User: An exposed β-strand edge offers backbone hydrogen bonds, but water satisfies those too. How can a minibinder pair with such an edge and also suit the side chains around it? My target is a SWIM-type domain-containing protein from Vulcanisaeta.

Target: MVSRDVILDYVNRANGEWVIRGRVRSRSRPGTWHSVEVRIRRSRDGYISIIGKCDCEAFTRGRMVCWHILHLTNVFIRNRRKVSNEFGVFIN

Starting binder: QILILRIKFFEKDGLLKAKMRKIIIDGDKEIEYNFLFIFRKDKVSVYVFDSNGKLYYYDVKIPKNISKDEILSVIGKASQEYKNF

Folding the sequences together gives this model.
């Protein structure tokens, strides 16, 4: 369940929300991994809501987007079935 | 820092498009950006409106025939490019 640059540590679904915690490899500092948490909810009207946190933001203040959050989200979504089976999570 | 995204896909003028509202919370600061993505054959065109209404426009190259499973990764990467202006 690990891509070359993402390790998933925790996956769960509760109250209509997926909670994913993982580590994403730093591109700017080889050998460094950033801890990332995302919460994903499907909103009404077809919107996807994503709430993310990353420990890298304190050092990269002034950046507009932490790509690690979006990358973790994408890796989870692309591998959702496989990941849910490995973490024992029911998905619809 | 906390990132909040709201994304919706739609079709207009024969093209797949996405609108995204991005909210960044960093301590007491809250910054909002509104994106429009227009997916073309080998690029995505990006319009970004910041909280002051300033518009940024750029293109990001993408492989042809992007699959549905790759679209969020493309949006993620493309949304970072405006910080280079």

Expert: Every structure and binding outcome here is a computer prediction, with no measurement behind it. The binder's first strand pairs with the target's edge, with L3, L5 and I7 making backbone hydrogen bonds to target G52, I50 and I48. The binder's helix lies against target M64, W67, N74 and I77. Each variant is made from, and compared with, the best design so far, called the reference.

User: What does L5S do?

Expert: Besides its backbone bond, binder L5 rests against target I50. The variant is predicted to bind far more weakly and has no reliable pose. Serine retains the backbone groups, so the missing nonpolar bulk is the likely cause.

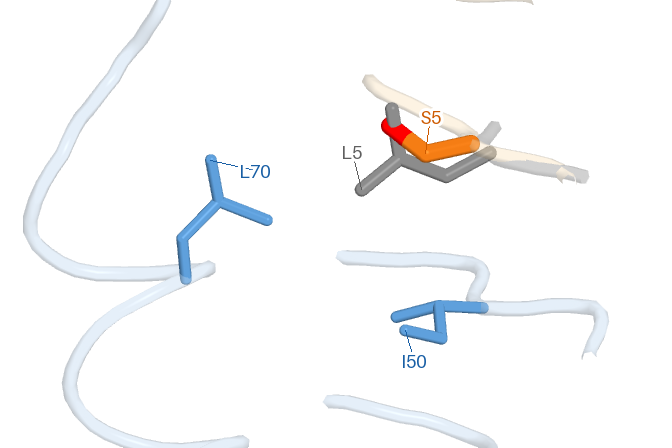
L5S overlaid on the reference pose, with the old side chain gray, the new one orange, and target I50 and L70 blue. Here and below, any dashes link polar atoms that lie close in one sampled model; some don't hold up in repeat predictions, and the text doesn't count them.

User: And Q1K with R6V?

Expert: Binder Q1, at the chain's tip, grazes target G52, K53, C54 and C66, while R6 touches target Y47 and hydrogen-bonds to S49. The pair comes out behind in the prediction. No dependable pose emerges, and neither replacement can be singled out.

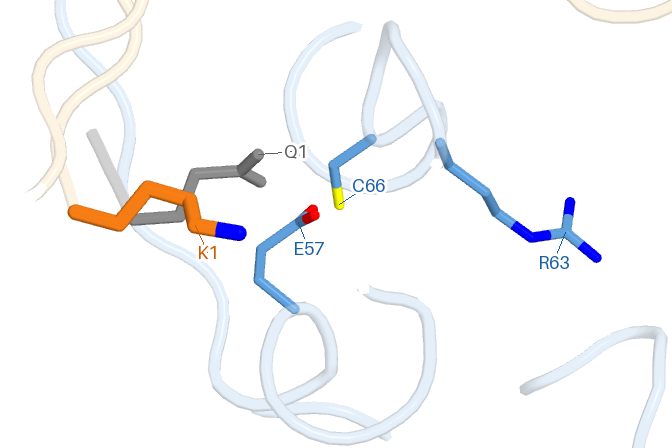
Q1K overlaid on the reference pose, with target E57, R63 and C66.

User: What about S73K with E81G, in the helix?

Expert: Binder S73 meets target N74, and E81 has no lasting contact. This is a predicted loss, with an uncertain pose. Lysine may crowd the interface, or flexible glycine may weaken the helix.

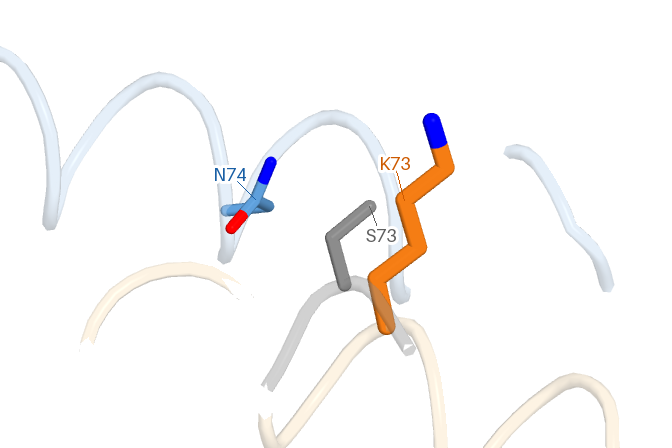
S73K beside target N74.

User: How does Y82W fare?

Expert: Binder Y82, in the helix, leans on target M64. Tryptophan is predicted to be tolerated, with essentially no change, so the reference stays. It makes no stable target contact, suggesting that tyrosine's contact contributes little.

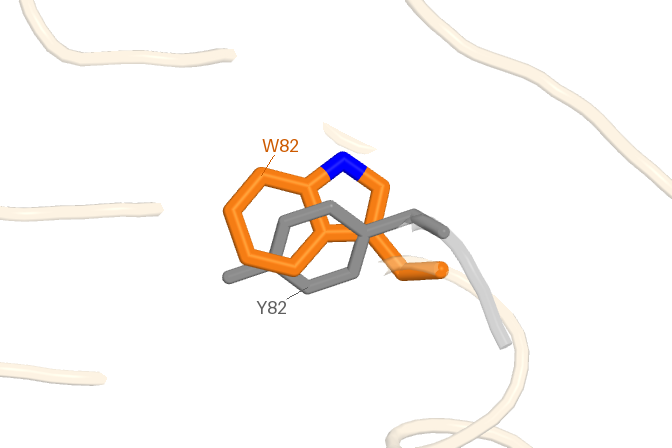
Y82W, with the old binder overlaid on the new pose and no target residue close enough to draw.

User: And L3I with Y82M?

Expert: Binder L3 pairs with target G52 and touches I69 and L70, while Y82 meets target M64. This variant is predicted to bind more tightly and becomes the reference. I3 keeps the backbone bond and touches target F59 and I69, whereas M82 has no steady partner.

The pose shifts. Binder D69 reaches target N74 and R78, and K8 reaches target G46, while binder L5, L72 and S73 lose their packing against target I50, I77 and N74, respectively. Branched isoleucine may suit the strand, but either replacement could be responsible.

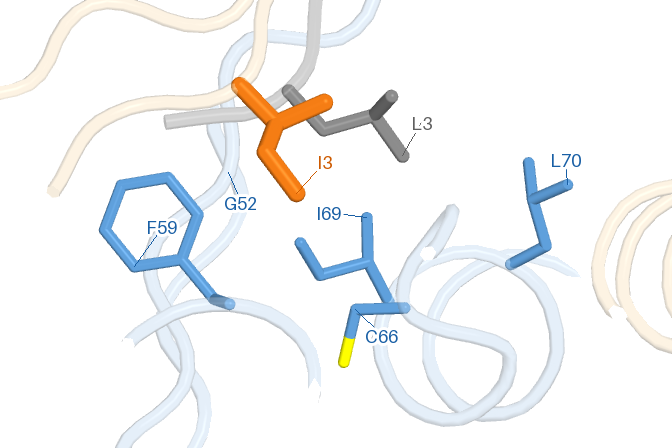
L3I with target G52, F59, C66, I69 and L70.

User: What happens with R6M?

Expert: Binder R6 now forms a salt bridge with target D45 and lies against Y47. Methionine gives a predicted loss. It touches target S49, and binder L72 gains a backbone hydrogen bond to target N74, but these probably cannot replace the charge pairing.

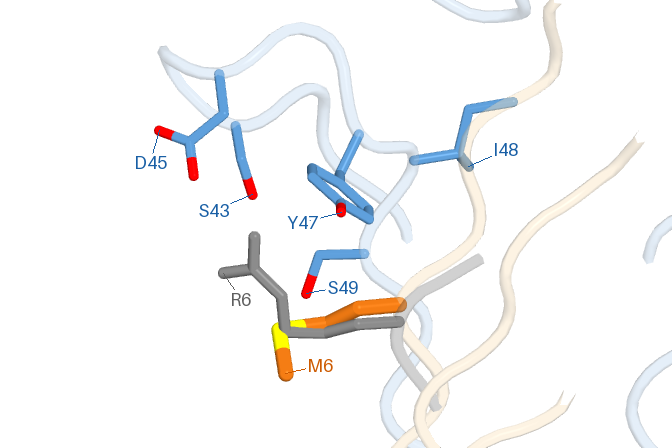
R6M with target S43, D45, Y47, I48 and S49.

User: And G76D?

Expert: Binder G76, in the helix, only brushes target W67 and L70. The variant is predicted to bind more weakly. Aspartate contacts target L70, while binder I3, L72 and S73 lose contacts with target F59, N74 and H71, respectively. A charge against leucine probably disrupts the helix's close approach.

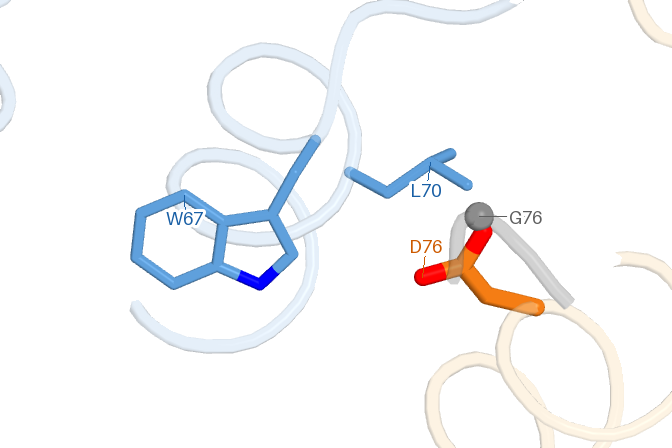
G76D beside target W67 and L70.

User: What about D69E with L72K?

Expert: In the binder's helix, D69 has a backbone hydrogen bond to target N74 and touches R78, and L72 also meets target N74. The predicted loss is large, with no trustworthy pose. Lysine may be costly to bury, or glutamate may fit poorly.

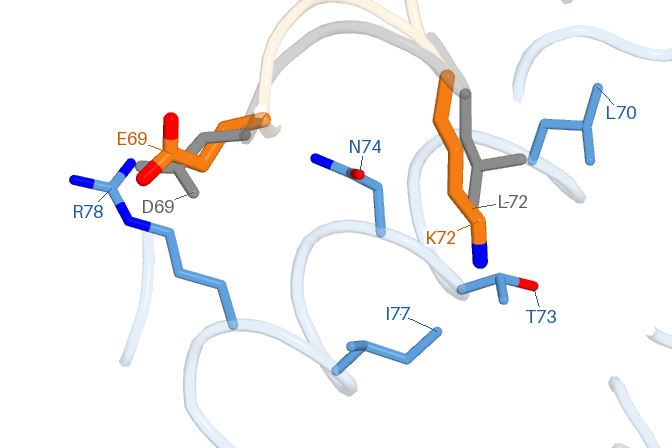
L72K and D69E overlaid on the reference pose, with target L70, T73, N74, I77 and R78.

User: How does Q1L do?

Expert: Binder Q1 now rests on target F59. Leucine comes out behind in the prediction. It touches target F59, T60 and R63, and packing grows elsewhere, but the helix loses hydrogen bonds to target N74 and H71, and binder L5 leaves target L70. The added packing may come at the expense of the overall fit.

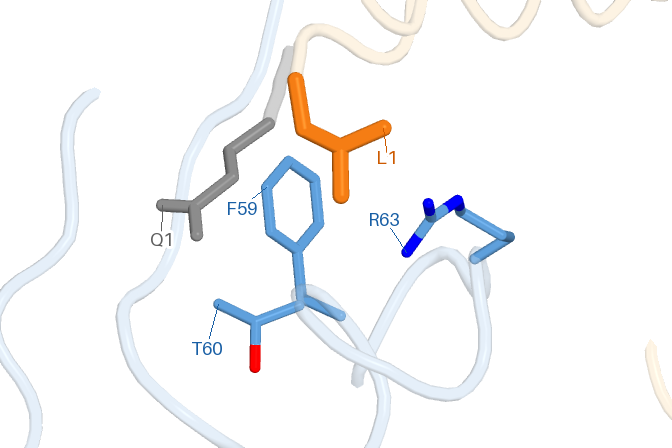
Q1L with target F59, T60 and R63.

User: And I25V?

Expert: Binder I25, in the second strand, has no persistent target contact. The replacement is predicted to be advantageous and joins the reference. Valine has no such contact either, so the interface does not explain the result.

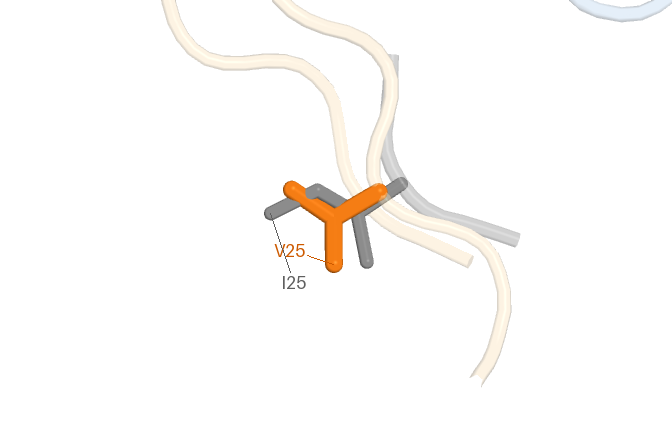
I25V, with no target residue close enough to draw.

User: What does Q80I do?

Expert: Binder Q80, in the helix, lies against target W67. The variant falls far behind in the prediction. Isoleucine still touches W67, but binder I2 leaves target K53 and binder K77 leaves target R27. A branched, nonpolar side chain may seat the helix poorly here.

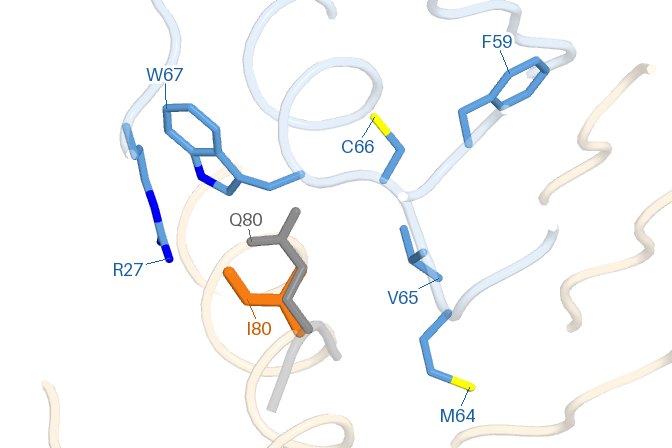
Q80I with target R27, F59, M64, V65, C66 and W67.

User: And Y33D?

Expert: Binder Y33, in the third strand, contacts target R63. Aspartate is predicted to be severely damaging. It finds no steady partner, and the helix loses contacts with target H71, R27 and W67. Although opposite in charge to arginine, it may be too short to replace the ring.

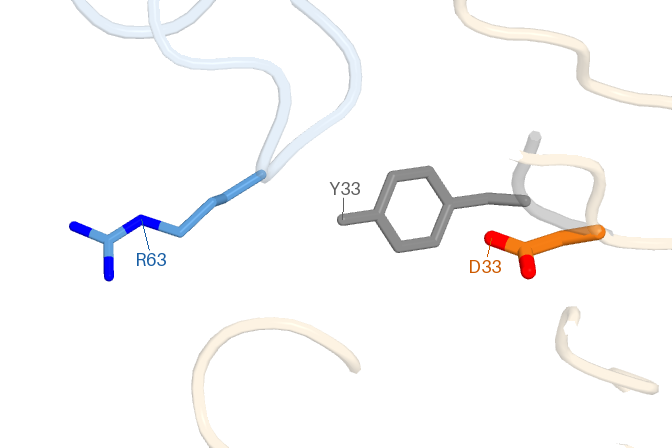
Y33D with target R63.

User: What about L5R with K83M?

Expert: Binder L5 pairs with target I50 and nestles against V65 and L70, while K83, in the helix, skims target M64. Predicted binding is much weaker, and the pose is unresolved. Burying a charge at position 5 is a plausible cause, consistent with L5S, though K83M may contribute.

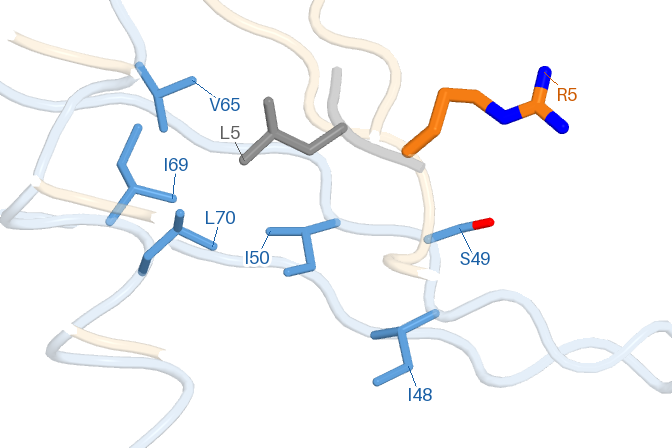
L5R overlaid on the reference pose, with target I48, S49, I50, V65, I69 and L70.

User: How does S73R fare?

Expert: Binder S73 has a backbone hydrogen bond to target W67 and also hydrogen-bonds to H71. Arginine brings a large predicted loss and no convincing pose. Together with the variant containing S73K, this suggests that long, positive side chains fit badly here.

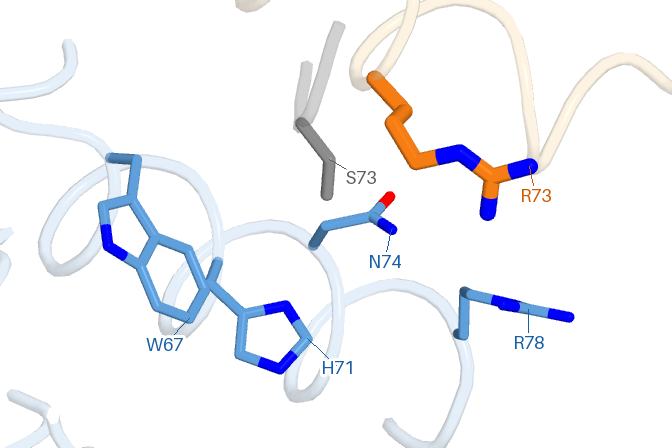
S73R with target W67, H71, N74 and R78.

User: And K19L?

Expert: Binder K19, in the second strand, lies along target Y47 and hydrogen-bonds to it. The replacement is predicted to be damaging. Leucine hardly reaches Y47, and the helix loses packing with target L70, R27 and W67. Lysine's length and polar tip probably both help.

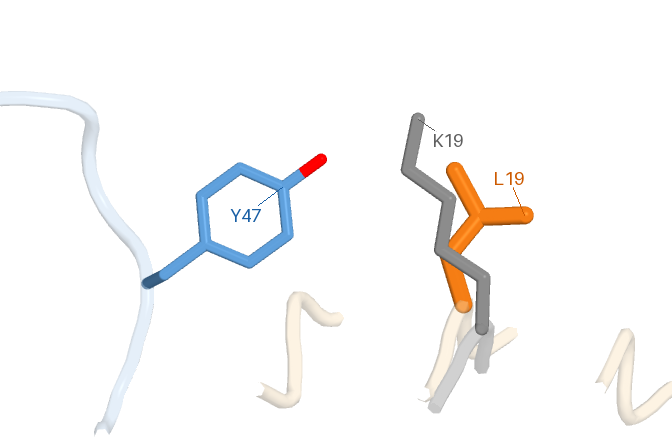
K19L beside target Y47.

User: What happens with M82Y?

Expert: In the current reference, binder M82 touches target M64. Restoring tyrosine causes a large predicted loss. It has no stable contact, and although binder D26 gains a salt bridge to target R63, binder L5 leaves target L70 and binder K22 leaves target M64 and V65. Flexible methionine may seat the binder better than a ring, so it may have contributed to the earlier paired gain.

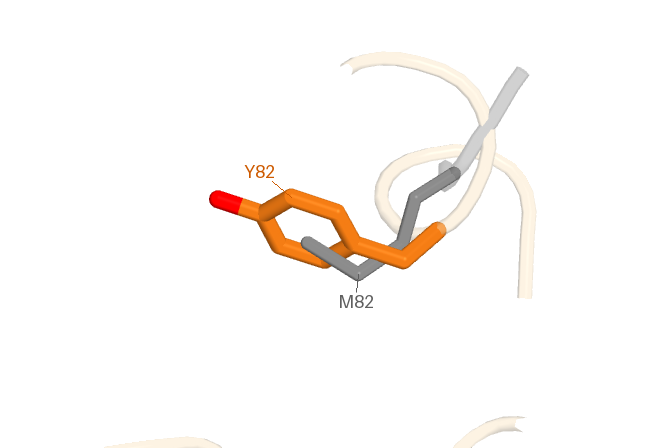
M82Y, with the old binder overlaid on the new pose and no target residue close enough to draw.

User: And I7V with D69E?

Expert: Binder I7 pairs with the backbone of target I48, and D69 contacts target N74 and R78. The variant is predicted to bind far more weakly and cannot be placed reliably. Both variants containing D69E fare badly, which casts suspicion on the longer acid, but neither isolates it.

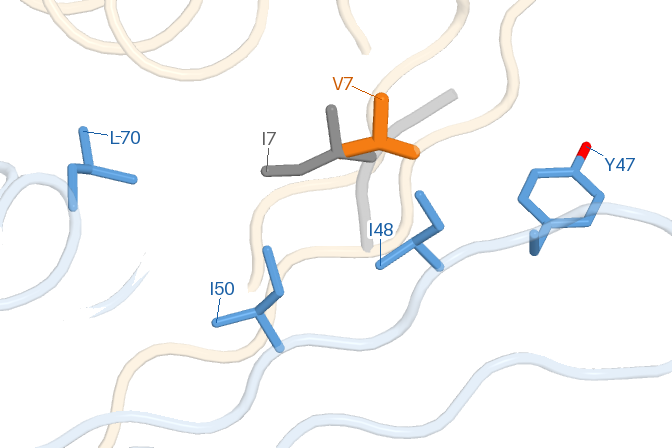
I7V with target Y47, I48, I50 and L70.

User: What about R6N with S79W?

Expert: Binder R6 engages target D45, Y47 and S49, while S79, in the helix, touches target V65. The pair comes out far behind in the prediction. Asparagine keeps only the S49 hydrogen bond, tryptophan touches target V65 and L70, and binder K77 leaves target W67. Losing the salt bridge probably hurts, as with R6M, though tryptophan's bulk may too.

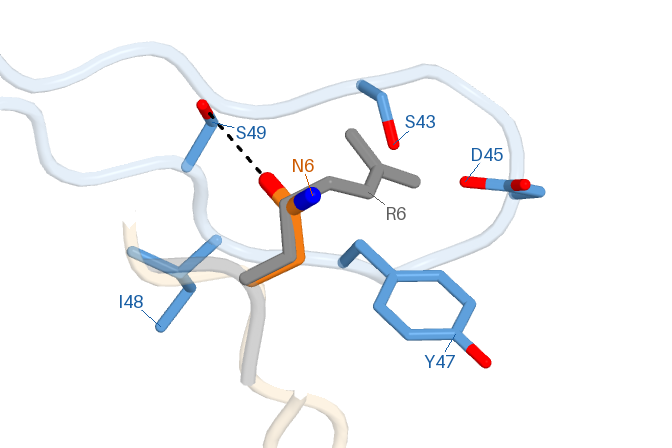
R6N with target S43, D45, Y47, I48 and S49.

User: And Q80N?

Expert: Binder Q80 rests against target W67. Asparagine gives a large predicted gain and is carried forward. It touches target M64 and hydrogen-bonds to the backbone of V65. Binder I3 also reaches target M64, and binder D26 and D69 form salt bridges with target R63 and R78. In exchange, binder L5, K22 and D69 lose contacts with target L70, M64 and N74, respectively. The shorter amide seems well placed for a bond that glutamine may overshoot and isoleucine's side chain cannot make.

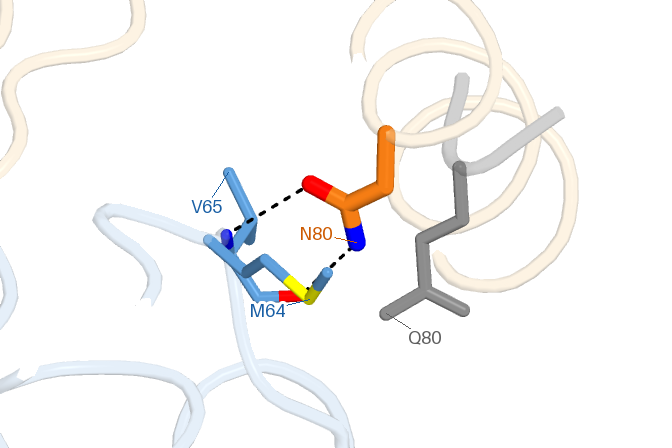
Q80N with target M64 and V65, the old binder overlaid on the new pose.

User: Which design is best overall?

Expert: The one carrying L3I, I25V, Q80N and Y82M. It is predicted to bind far more tightly than the starting binder, and its interface is modelled with confidence.

Final binder: QIIILRIKFFEKDGLLKAKMRKIIVDGDKEIEYNFLFIFRKDKVSVYVFDSNGKLYYYDVKIPKNISKDEILSVIGKASNEMKNF

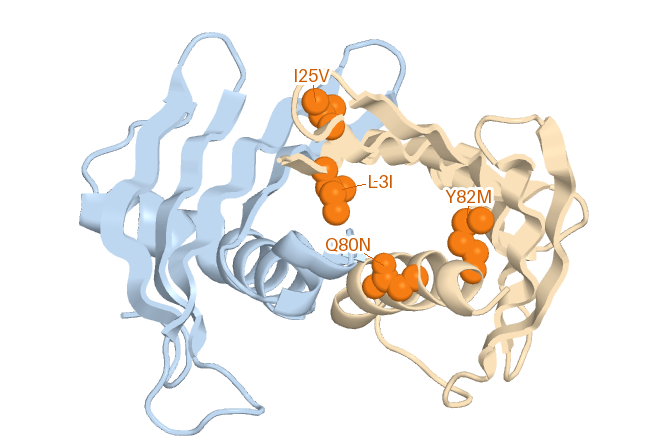
The final complex, with the target pale blue, the binder pale orange, and side chains that differ from the start as orange spheres.

User: So what does this target want from a binder?

Expert: The predictions favor a strand whose positions 3, 5 and 7 pair with target G52, I50 and I48, with nonpolar side chains at 3 and 5 covering target F59, M64 and V65. They favor arginine at binder position 6 for target D45, Y47 and S49, and retaining binder Q1, K19 and Y33. Valine is preferred at 25, for unclear reasons.

On the binder's helix, they favor small residues at 73 and 76, asparagine at 80 to bond with the target's backbone, and methionine over tyrosine at 82. In the best model, binder L72 covers target I50 and T73, and binder D26 and D69 pair with target arginines, though none of those three is tested alone.

They disfavor serine at 5, and probably charge there too, along with removing the charge at 6, long positive residues at 73, aspartate at 76 and isoleucine at 80. Extra nonpolar contact alone is a poor guide, since it can come with lost hydrogen bonds elsewhere.